Side-chain replacements in a minibinder against TusB

The target was the sulfur relay protein TusB from Shewanella: MILHHFQTSLCSDNAFTAALPLIANEDYLLLSSDALYGLLNPTVQSKLVGYAVYVLAQDCEALGLTEKLSDYTALDYAGFVQLTLKSDKVITW

The starting design was a minibinder of 91 residues: PSKKEIVESVIRRFEEKVPPDGSLSSKEVINALIESFEEAAAGVSKESELYLNQKTKMDYIIMYLEIEADKFTPKEMREEILSLLEIYAAN

A model of the two together, with the target as the first chain:
Amino acid sequence: MILHHFQTSLCSDNAFTAALPLIANEDYLLLSSDALYGLLNPTVQSKLVGYAVYVLAQDCEALGLTEKLSDYTALDYAGFVQLTLKSDKVITW
Amino acid sequence: PSKKEIVESVIRRFEEKVPPDGSLSSKEVINALIESFEEAAAGVSKESELYLNQKTKMDYIIMYLEIEADKFTPKEMREEILSLLEIYAAN
């Protein structure tokens, strides 16, 4: 299981497009910072159907997105670090 | 060396550098973890996938500790680090 960490805009950044073919069904995605805005975009939402997607709770709160993204599982920093340590590999996009 | 061997070496080196009595500051505790990793991984090529993967995970641990440093006494931070390293070694 690989953890894929996204921090930049999913709509305007080539990283998300490059990452999609490399994400296996058992892999996890964690979105933080500017990547969180992408979860409001229906095109991005459709591409993420079927994946395990986590959001960093502190960033959601800082950006005012906690309610809008309430359907996603939120992790605090401790939970995020524990997920990275339990993964085989972390790829930061 | 394997990932588990590297992490177990980090644990030993960290425990040697950081007494459980809280005498070091939180910054000194974090620096001890960084040094412990550098020493434990010294024999691993810095261009290898093994090294790069462990460096990435260690950087996430360090970032977490720096962001949340005000939530820990130095003694509590030492125990949090050891708890994380045990999870890391086991997985």
């Amino acid at each position: 299981m690989i953890l894929h960490h996204f921090q930049t805009s999913l709509c305007s950044d080539n990283a998300f497009t490059a990452a999609l073919p490399l994400i296996a069904n058992e892999d996890y995605l964690l979105l933080s910072s500017d990547a969180l805005y992408g979860l409001l975009n229906p095109t991005v939402q459709s591409k993420l159907v079927g994946y395990a997607v986590y959001v960093l709770a502190q960033d959601c709160e800082a950006l005012g997105l906690t309610e809008k993204l309430s359907d996603y599982t939120a992790l605090d920093y401790a939970g995020f670090v524990q997920l990275t340590l339990k993964s085989d590999k972390v790829i930061t996009w | 060396p394997s990932k588990k061997e590297i992490v177990e070496s980090v644990i030993r080196r960290f425990e040697e550098k950081v007494p459980p009595d809280g005498s070091l500051s939180s910054k000194e505790v974090i620096n001890a973890l960084i040094e412990s990793f550098e020493e434990a991984a010294a024999g691993v090529s810095k261009e290898s996938e093994l090294y790069l993967n462990q460096k990435t995970k260690m950087d996430y641990i360090i970032m977490y500790l720096e962001i949340e440093a005000d939530k820990f006494t130095p003694k509590e931070m030492r125990e949090e680090i050891l708890s994380l390293l045990e999870i890391y070694a086991a997985n």

The site on TusB centred on a helical stretch presenting Tyr77, Ala78, Phe80, Val81, Gln82, Thr84, Leu85 and Lys86. It continued through loop residues Ser87 and Asp88 to strand residues His5, Lys89, Val90 and Thr92. The binder faced this surface with its third and fourth helices and its final residue.

Nothing was tested at the bench: all structures and effects on binding were computed. Each variant was made from the best design so far, initially the starting design, and compared with it. Replacements always refer to binder residues.

Variant 1. Tyr64→Leu + Asn91→His. Tyr64, in helix 3, lay against the target's Tyr77, Ala78 and Val81, while Asn91, at the chain's end, touched the target's Lys86. The pair was predicted to be detrimental to binding and was dropped. Both new residues kept those partners, but elsewhere the binder's Tyr60 lost a hydrogen bond to the target's His5, and its Glu68 and Leu84 lost contact with the target's Tyr77 and Val81, respectively. The smaller leucine may have seated the binder differently, though either replacement could have been responsible.

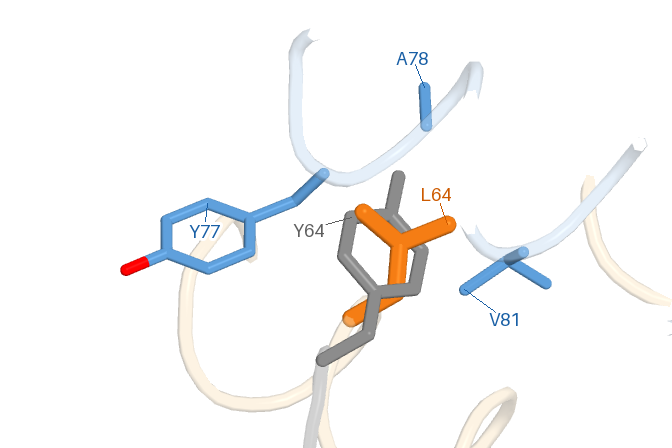
Tyr64→Leu beside the target's Tyr77, Ala78 and Val81, with the old side chain gray, the new one orange and target residues blue. The close-ups each come from a single predicted structure, whose polar contacts are dashed; the text counts only contacts that most of the models share.

Variant 2. Thr56→Val + Lys57→Leu. In helix 3, Thr56 grazed the target's Val90, and Lys57 rested on the target's Leu85 while hydrogen-bonding to the backbone of its Ser87. The model made this a much looser binder. Val56 still only grazed Val90, and Leu57 lay against the target's Thr84 instead of lysine's partners. A leucine side chain cannot donate a hydrogen bond, so losing that link was a plausible cause, although the two replacements were not separated.

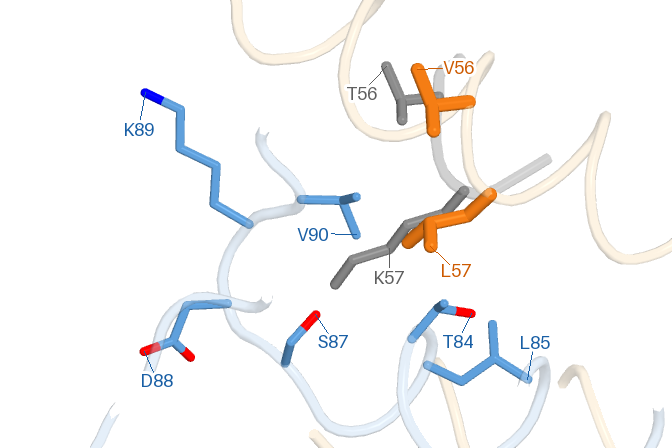
Thr56→Val and Lys57→Leu near the target's Thr84, Leu85, Ser87 and Val90.

Variant 3. Ile87→Glu. Ile87, in helix 4, leaned on the target's Gln82 and Lys86. The replacement left an about equally good binder in the prediction and was not kept. Glutamate only brushed Gln82 and formed no salt bridge with Lys86, and the binder's Lys57 slipped off the target's Leu85. The isoleucine's contacts apparently contributed little.

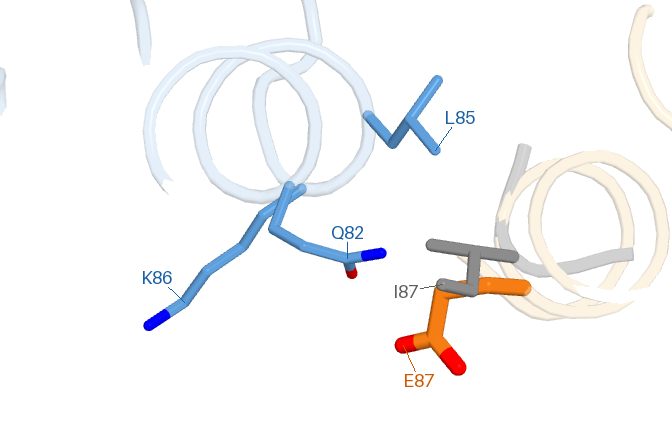
Ile87→Glu with the target's Gln82, Leu85 and Lys86.

Variant 4. Glu49→Gln + Tyr64→Gly. Glu49, in helix 3, formed a salt bridge with the target's Lys89, and Tyr64 covered the target's Tyr77, Ala78 and Val81. The combination was predicted to be highly detrimental to binding. Gln49 hardly reached Lys89, and Gly64 hardly reached Val81. The binder's Lys57 and Glu68 also lost packing contacts, and its Ile87 shifted from the target's Gln82 to Leu85. Glycine removes the whole ring and tends to destabilize helices, making it the likelier culprit.

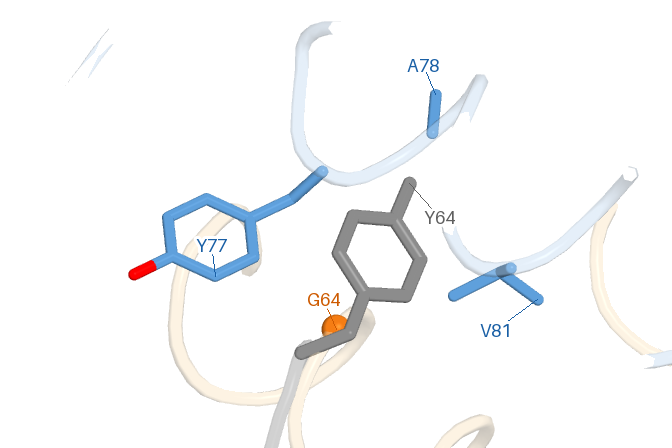
Tyr64→Gly facing the target's Tyr77, Ala78 and Val81.

Variant 5. Glu68→Asp + Asn91→Phe. Glu68, in helix 3, rested against the target's Tyr77, and Asn91 against the target's Lys86. Together the replacements were expected to give a looser binder. The shorter Asp68 scarcely met Tyr77, while Phe91 stayed on Lys86. Either the reduced reach or a large nonpolar ring at the chain's end could have explained the loss.

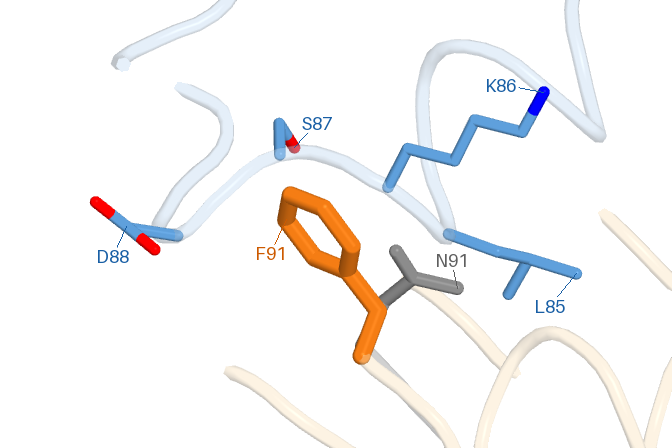
Asn91→Phe near the target's Leu85, Lys86, Ser87 and Asp88.

Variant 6. Glu68→Tyr. This time the glutamate lying against the target's Tyr77 was replaced alone. The result was a weaker binder, according to the model. Tyr68 still contacted Tyr77, so the contacts did not explain the decline. Placing one aromatic ring beside another does not guarantee a better fit.

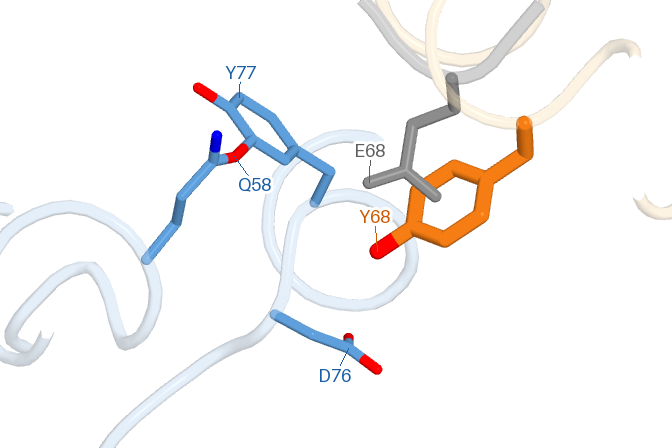
Glu68→Tyr with the target's Gln58, Asp76 and Tyr77.

Variant 7. Glu68→Asp + Tyr88→Trp. Glu68 touched the target's Tyr77, and Tyr88, in helix 4, lay on the target's Leu85. The pair was predicted to be roughly neutral for binding and was set aside. Asp68 had no lasting contact, Trp88 remained on Leu85, and the binder's Met63 gained contact with Tyr77. Tryptophan seemed an adequate substitute for tyrosine. The result also cast suspicion on Phe91 in variant 5, unless Trp88 was masking a cost of Asp68.

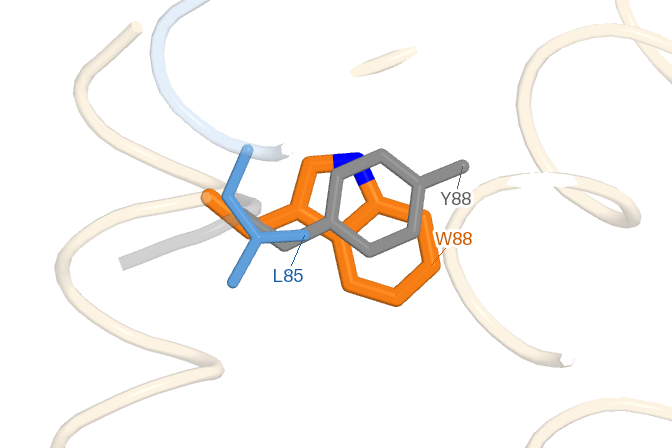
Tyr88→Trp against the target's Leu85.

Variant 8. Glu49→Ser. Glu49 supplied the salt bridge to the target's Lys89. The modelled binder was neither clearly tighter nor looser, and the glutamate stayed. Serine made no persistent contact with the target, so the bridge appeared dispensable, perhaps because water competes well for charged groups. This strengthened the inference that Gly64 caused most of the loss in variant 4.

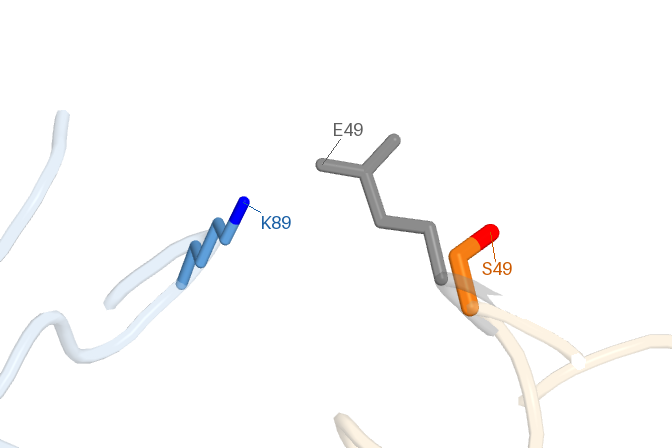
Glu49→Ser opposite the target's Lys89.

Variant 9. Leu52→Gln + Ile87→Val. Leu52, in helix 3, had no stable contact with the target, whereas Ile87 touched the target's Gln82 and Lys86. The pair gave a stronger predicted binder, and both replacements were carried forward in the new best design so far. Gln52 also stayed clear of the target, Val87 retained only Lys86, and the binder's Lys57 came off the target's Leu85. These contacts did not account for the gain. A polar residue may have suited position 52 better, but neither replacement was tried alone.

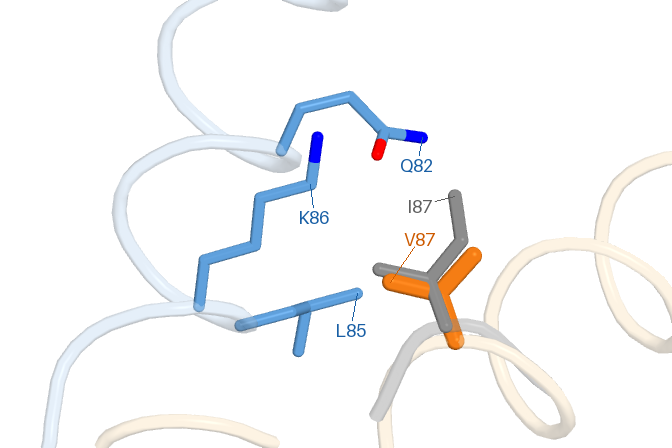
Ile87→Val beside the target's Gln82, Leu85 and Lys86.

Variant 10. Tyr88→Asn. The ring of Tyr88 rested on the target's Leu85. The replacement was computed to be detrimental to binding. Asparagine still touched Leu85, and the binder's Lys57 regained contact with it. A small polar amide probably covered the leucine less well than a broad aromatic face.

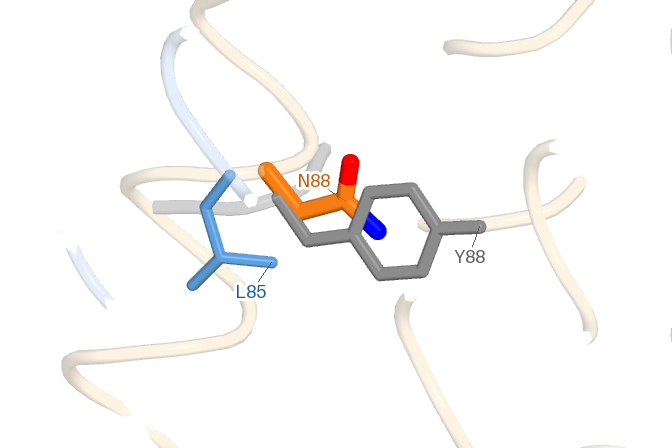
Tyr88→Asn next to the target's Leu85.

Variant 11. Leu84→Ala. Leu84, in helix 4, nestled against the target's Val81 and Leu85. The prediction was for a much looser binder. Alanine lost Val81 and only skimmed Leu85. Its single methyl group was probably too short to fill the space between the two proteins.

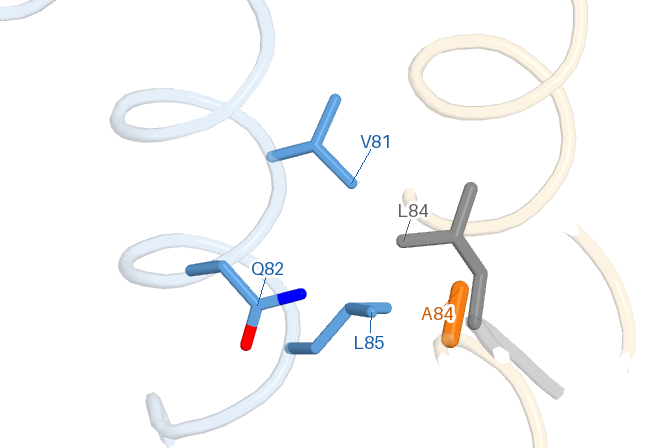
Leu84→Ala with the target's Val81, Gln82 and Leu85.

Variant 12. Ile67→Met. Ile67, in helix 3, sat against the target's Tyr77. The replacement left an equally good binder, as far as the model could tell, and was not adopted. Methionine met the same ring, suggesting that either a branched or an unbranched nonpolar side chain could serve here.

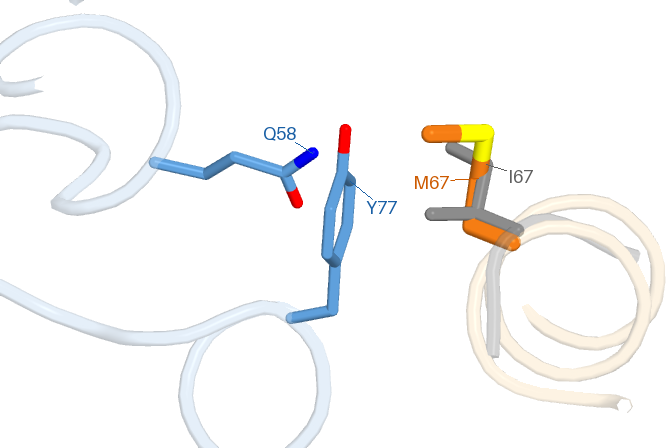
Ile67→Met near the target's Gln58 and Tyr77.

Variant 13. Ile61→Val + Leu84→Asn. Ile61, in helix 3, touched the target's Leu85, and Leu84 touched both that residue and the target's Val81. The pair was predicted to be about neutral for binding and was not retained. Both new residues contacted Leu85. Asn84 gave up Val81 but hydrogen-bonded to the target's Gln82, which the binder's Val87 now touched too. Unlike alanine, asparagine has nearly leucine's reach, and its hydrogen bond may have offset the lost nonpolar contact.

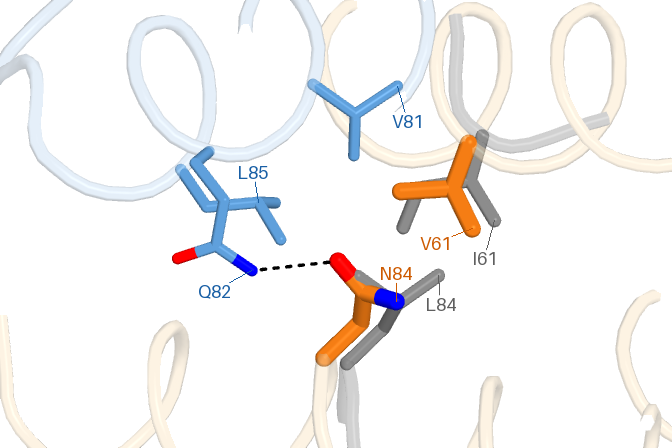
Ile61→Val and Leu84→Asn around the target's Val81, Gln82 and Leu85.

Variant 14. Met63→Phe + Val87→Ser. In the best design so far, Met63 of helix 3 contacted the target's Tyr77 and Phe80, and Val87 contacted the target's Lys86. The replacements made for a looser binder in the model. Phe63 kept only Tyr77, and Ser87 of the binder had no steady partner. The binder's Asn53 and Asn91 gained hydrogen bonds to the target's backbone and its Lys57 returned to the target's Leu85, but its Tyr60 and Asn91 lost packing against the target's His5 and Lys86, respectively. Since position 87 had tolerated glutamate, the rigid ring at 63 was the likelier, though unproven, cause.

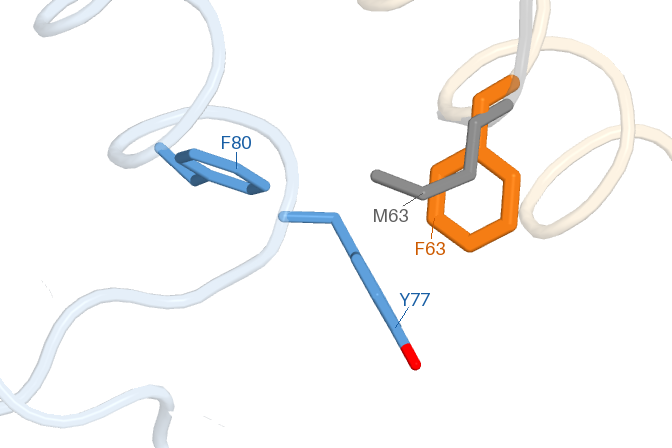
Met63→Phe beside the target's Tyr77 and Phe80.

Variant 15. Asn53→Gln. Asn53, in helix 3, made only glancing contact with the target's Lys89 at this stage. The replacement left a binder of about the same predicted strength and was not kept. The longer glutamine lay against Lys89 and hydrogen-bonded to the backbone of the target's Val90, but the binder's Tyr60 lost packing against the target's His5 and Val90. The gains and losses may have cancelled.

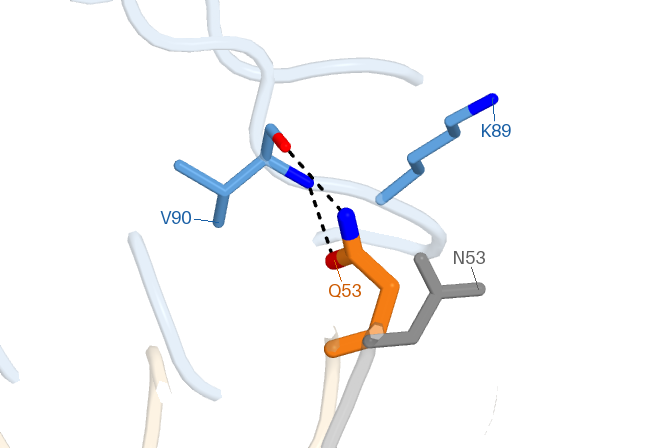
Asn53→Gln with the target's Lys89 and Val90.

Variant 16. Ile61→Gln. Ile61 rested on the target's Leu85. The replacement was predicted to be beneficial for binding, and Gln61 joined Gln52 and Val87 in the new best design so far. Glutamine contacted the target's Val81 as well as Leu85, although the binder's Lys57 lost a contact with the target's Thr84. The extra reach probably helped: glutamine's methylene groups can lie on a nonpolar surface while its amide remains near water.

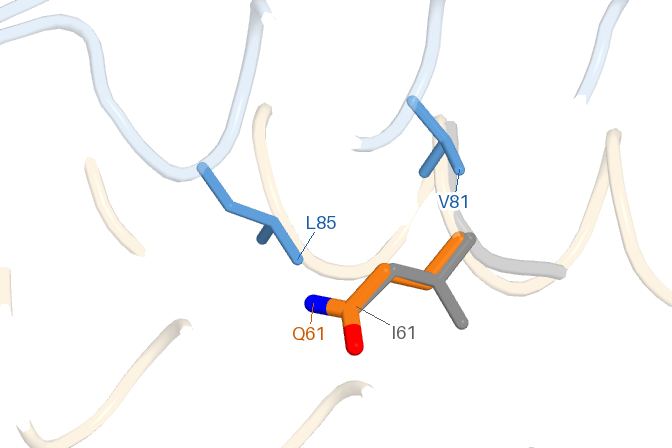
Ile61→Gln facing the target's Val81 and Leu85.

Variant 17. Lys57→Arg. Lys57 hydrogen-bonded to the backbone of the target's Ser87. The computed result was a much looser binder. Arginine kept that bond, added another to the backbone of the target's Asp88 and touched the target's Val90, so the contacts offered no explanation. Its bulkier tip may have fitted poorly against the loop. Together with variant 2, this suggested a preference for lysine itself, beyond charge or hydrogen bonding.

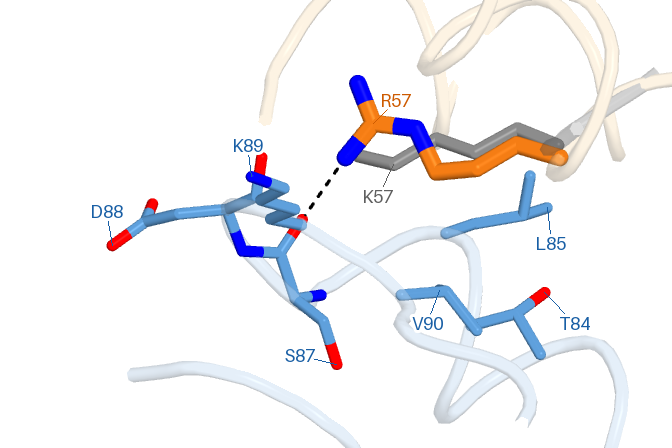
Lys57→Arg near the target's Ser87, Asp88 and Val90.

Variant 18. Tyr88→Arg. Tyr88 again started with its ring on the target's Leu85. The replacement left a far weaker predicted binder. Arginine still touched Leu85 and the binder's Lys57 regained it, but the binder's Gln61 lost both Leu85 and the target's Val81. A flexible, charged side chain probably covered this nonpolar patch poorly and disturbed its neighbours, consistent with the aromatic preference suggested by variants 7 and 10.

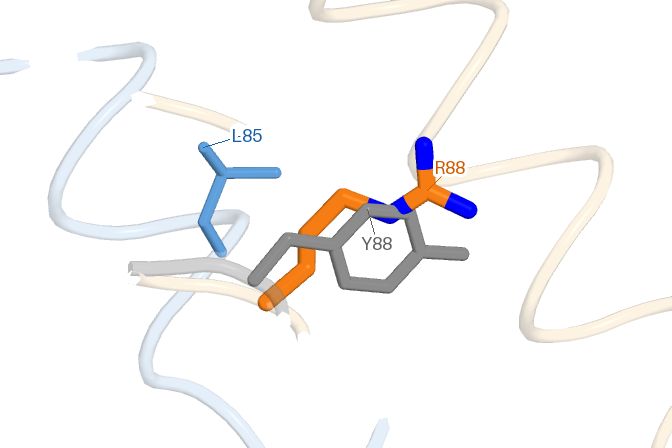
Tyr88→Arg beside the target's Leu85.

The best design overall was variant 16, carrying Leu52→Gln + Ile61→Gln + Ile87→Val. Its interface was modelled with confidence, and it was predicted to bind far better than the starting design.

Its sequence was: PSKKEIVESVIRRFEEKVPPDGSLSSKEVINALIESFEEAAAGVSKESELYQNQKTKMDYQIMYLEIEADKFTPKEMREEILSLLEVYAAN

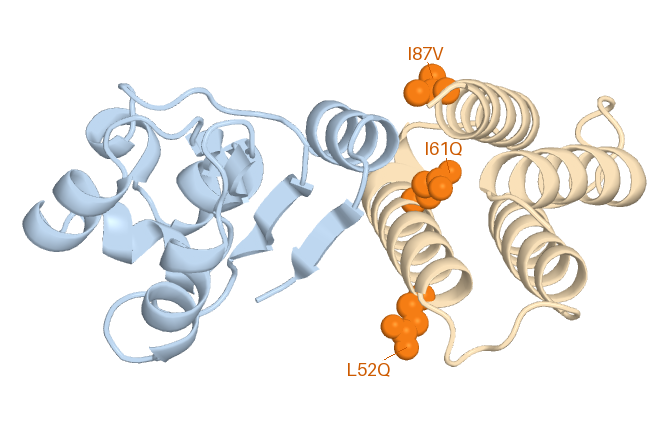
The final complex, with the target pale blue, the binder pale orange and side chains that differ from the start as orange spheres.

The predictions favored thorough coverage of the target's helical patch from Tyr77 to Leu85. Around the target's Val81 and Leu85, they preferred glutamine at binder position 61, an aromatic ring at 88, and a side chain with enough reach at 84, either leucine or, alongside Val61, a hydrogen-bonding asparagine. Toward the target's Tyr77, they favored keeping Tyr64 and probably Met63, though both were replaced only in pairs, and accepted isoleucine or methionine at 67.

The binder's Lys57 appeared to be the preferred partner for the target's loop backbone. Its Tyr60 hydrogen-bonded to the target's His5 and Thr92 and lay against His5, Phe80, Thr84 and Val90. It looked central, but was never replaced. Binder positions 49, 53 and 87 were more forgiving, and Gln52 and Val87 were favored as a pair.

The predictions argued against cutting binder positions 64 or 84 down to tiny residues, placing asparagine or arginine at 88, exchanging Lys57 for leucine or arginine, and adding rings at 68 or, less certainly, 63 and 91. Extra hydrogen bonds alone did not improve predicted binding, and the size and shape of each side chain seemed to matter more.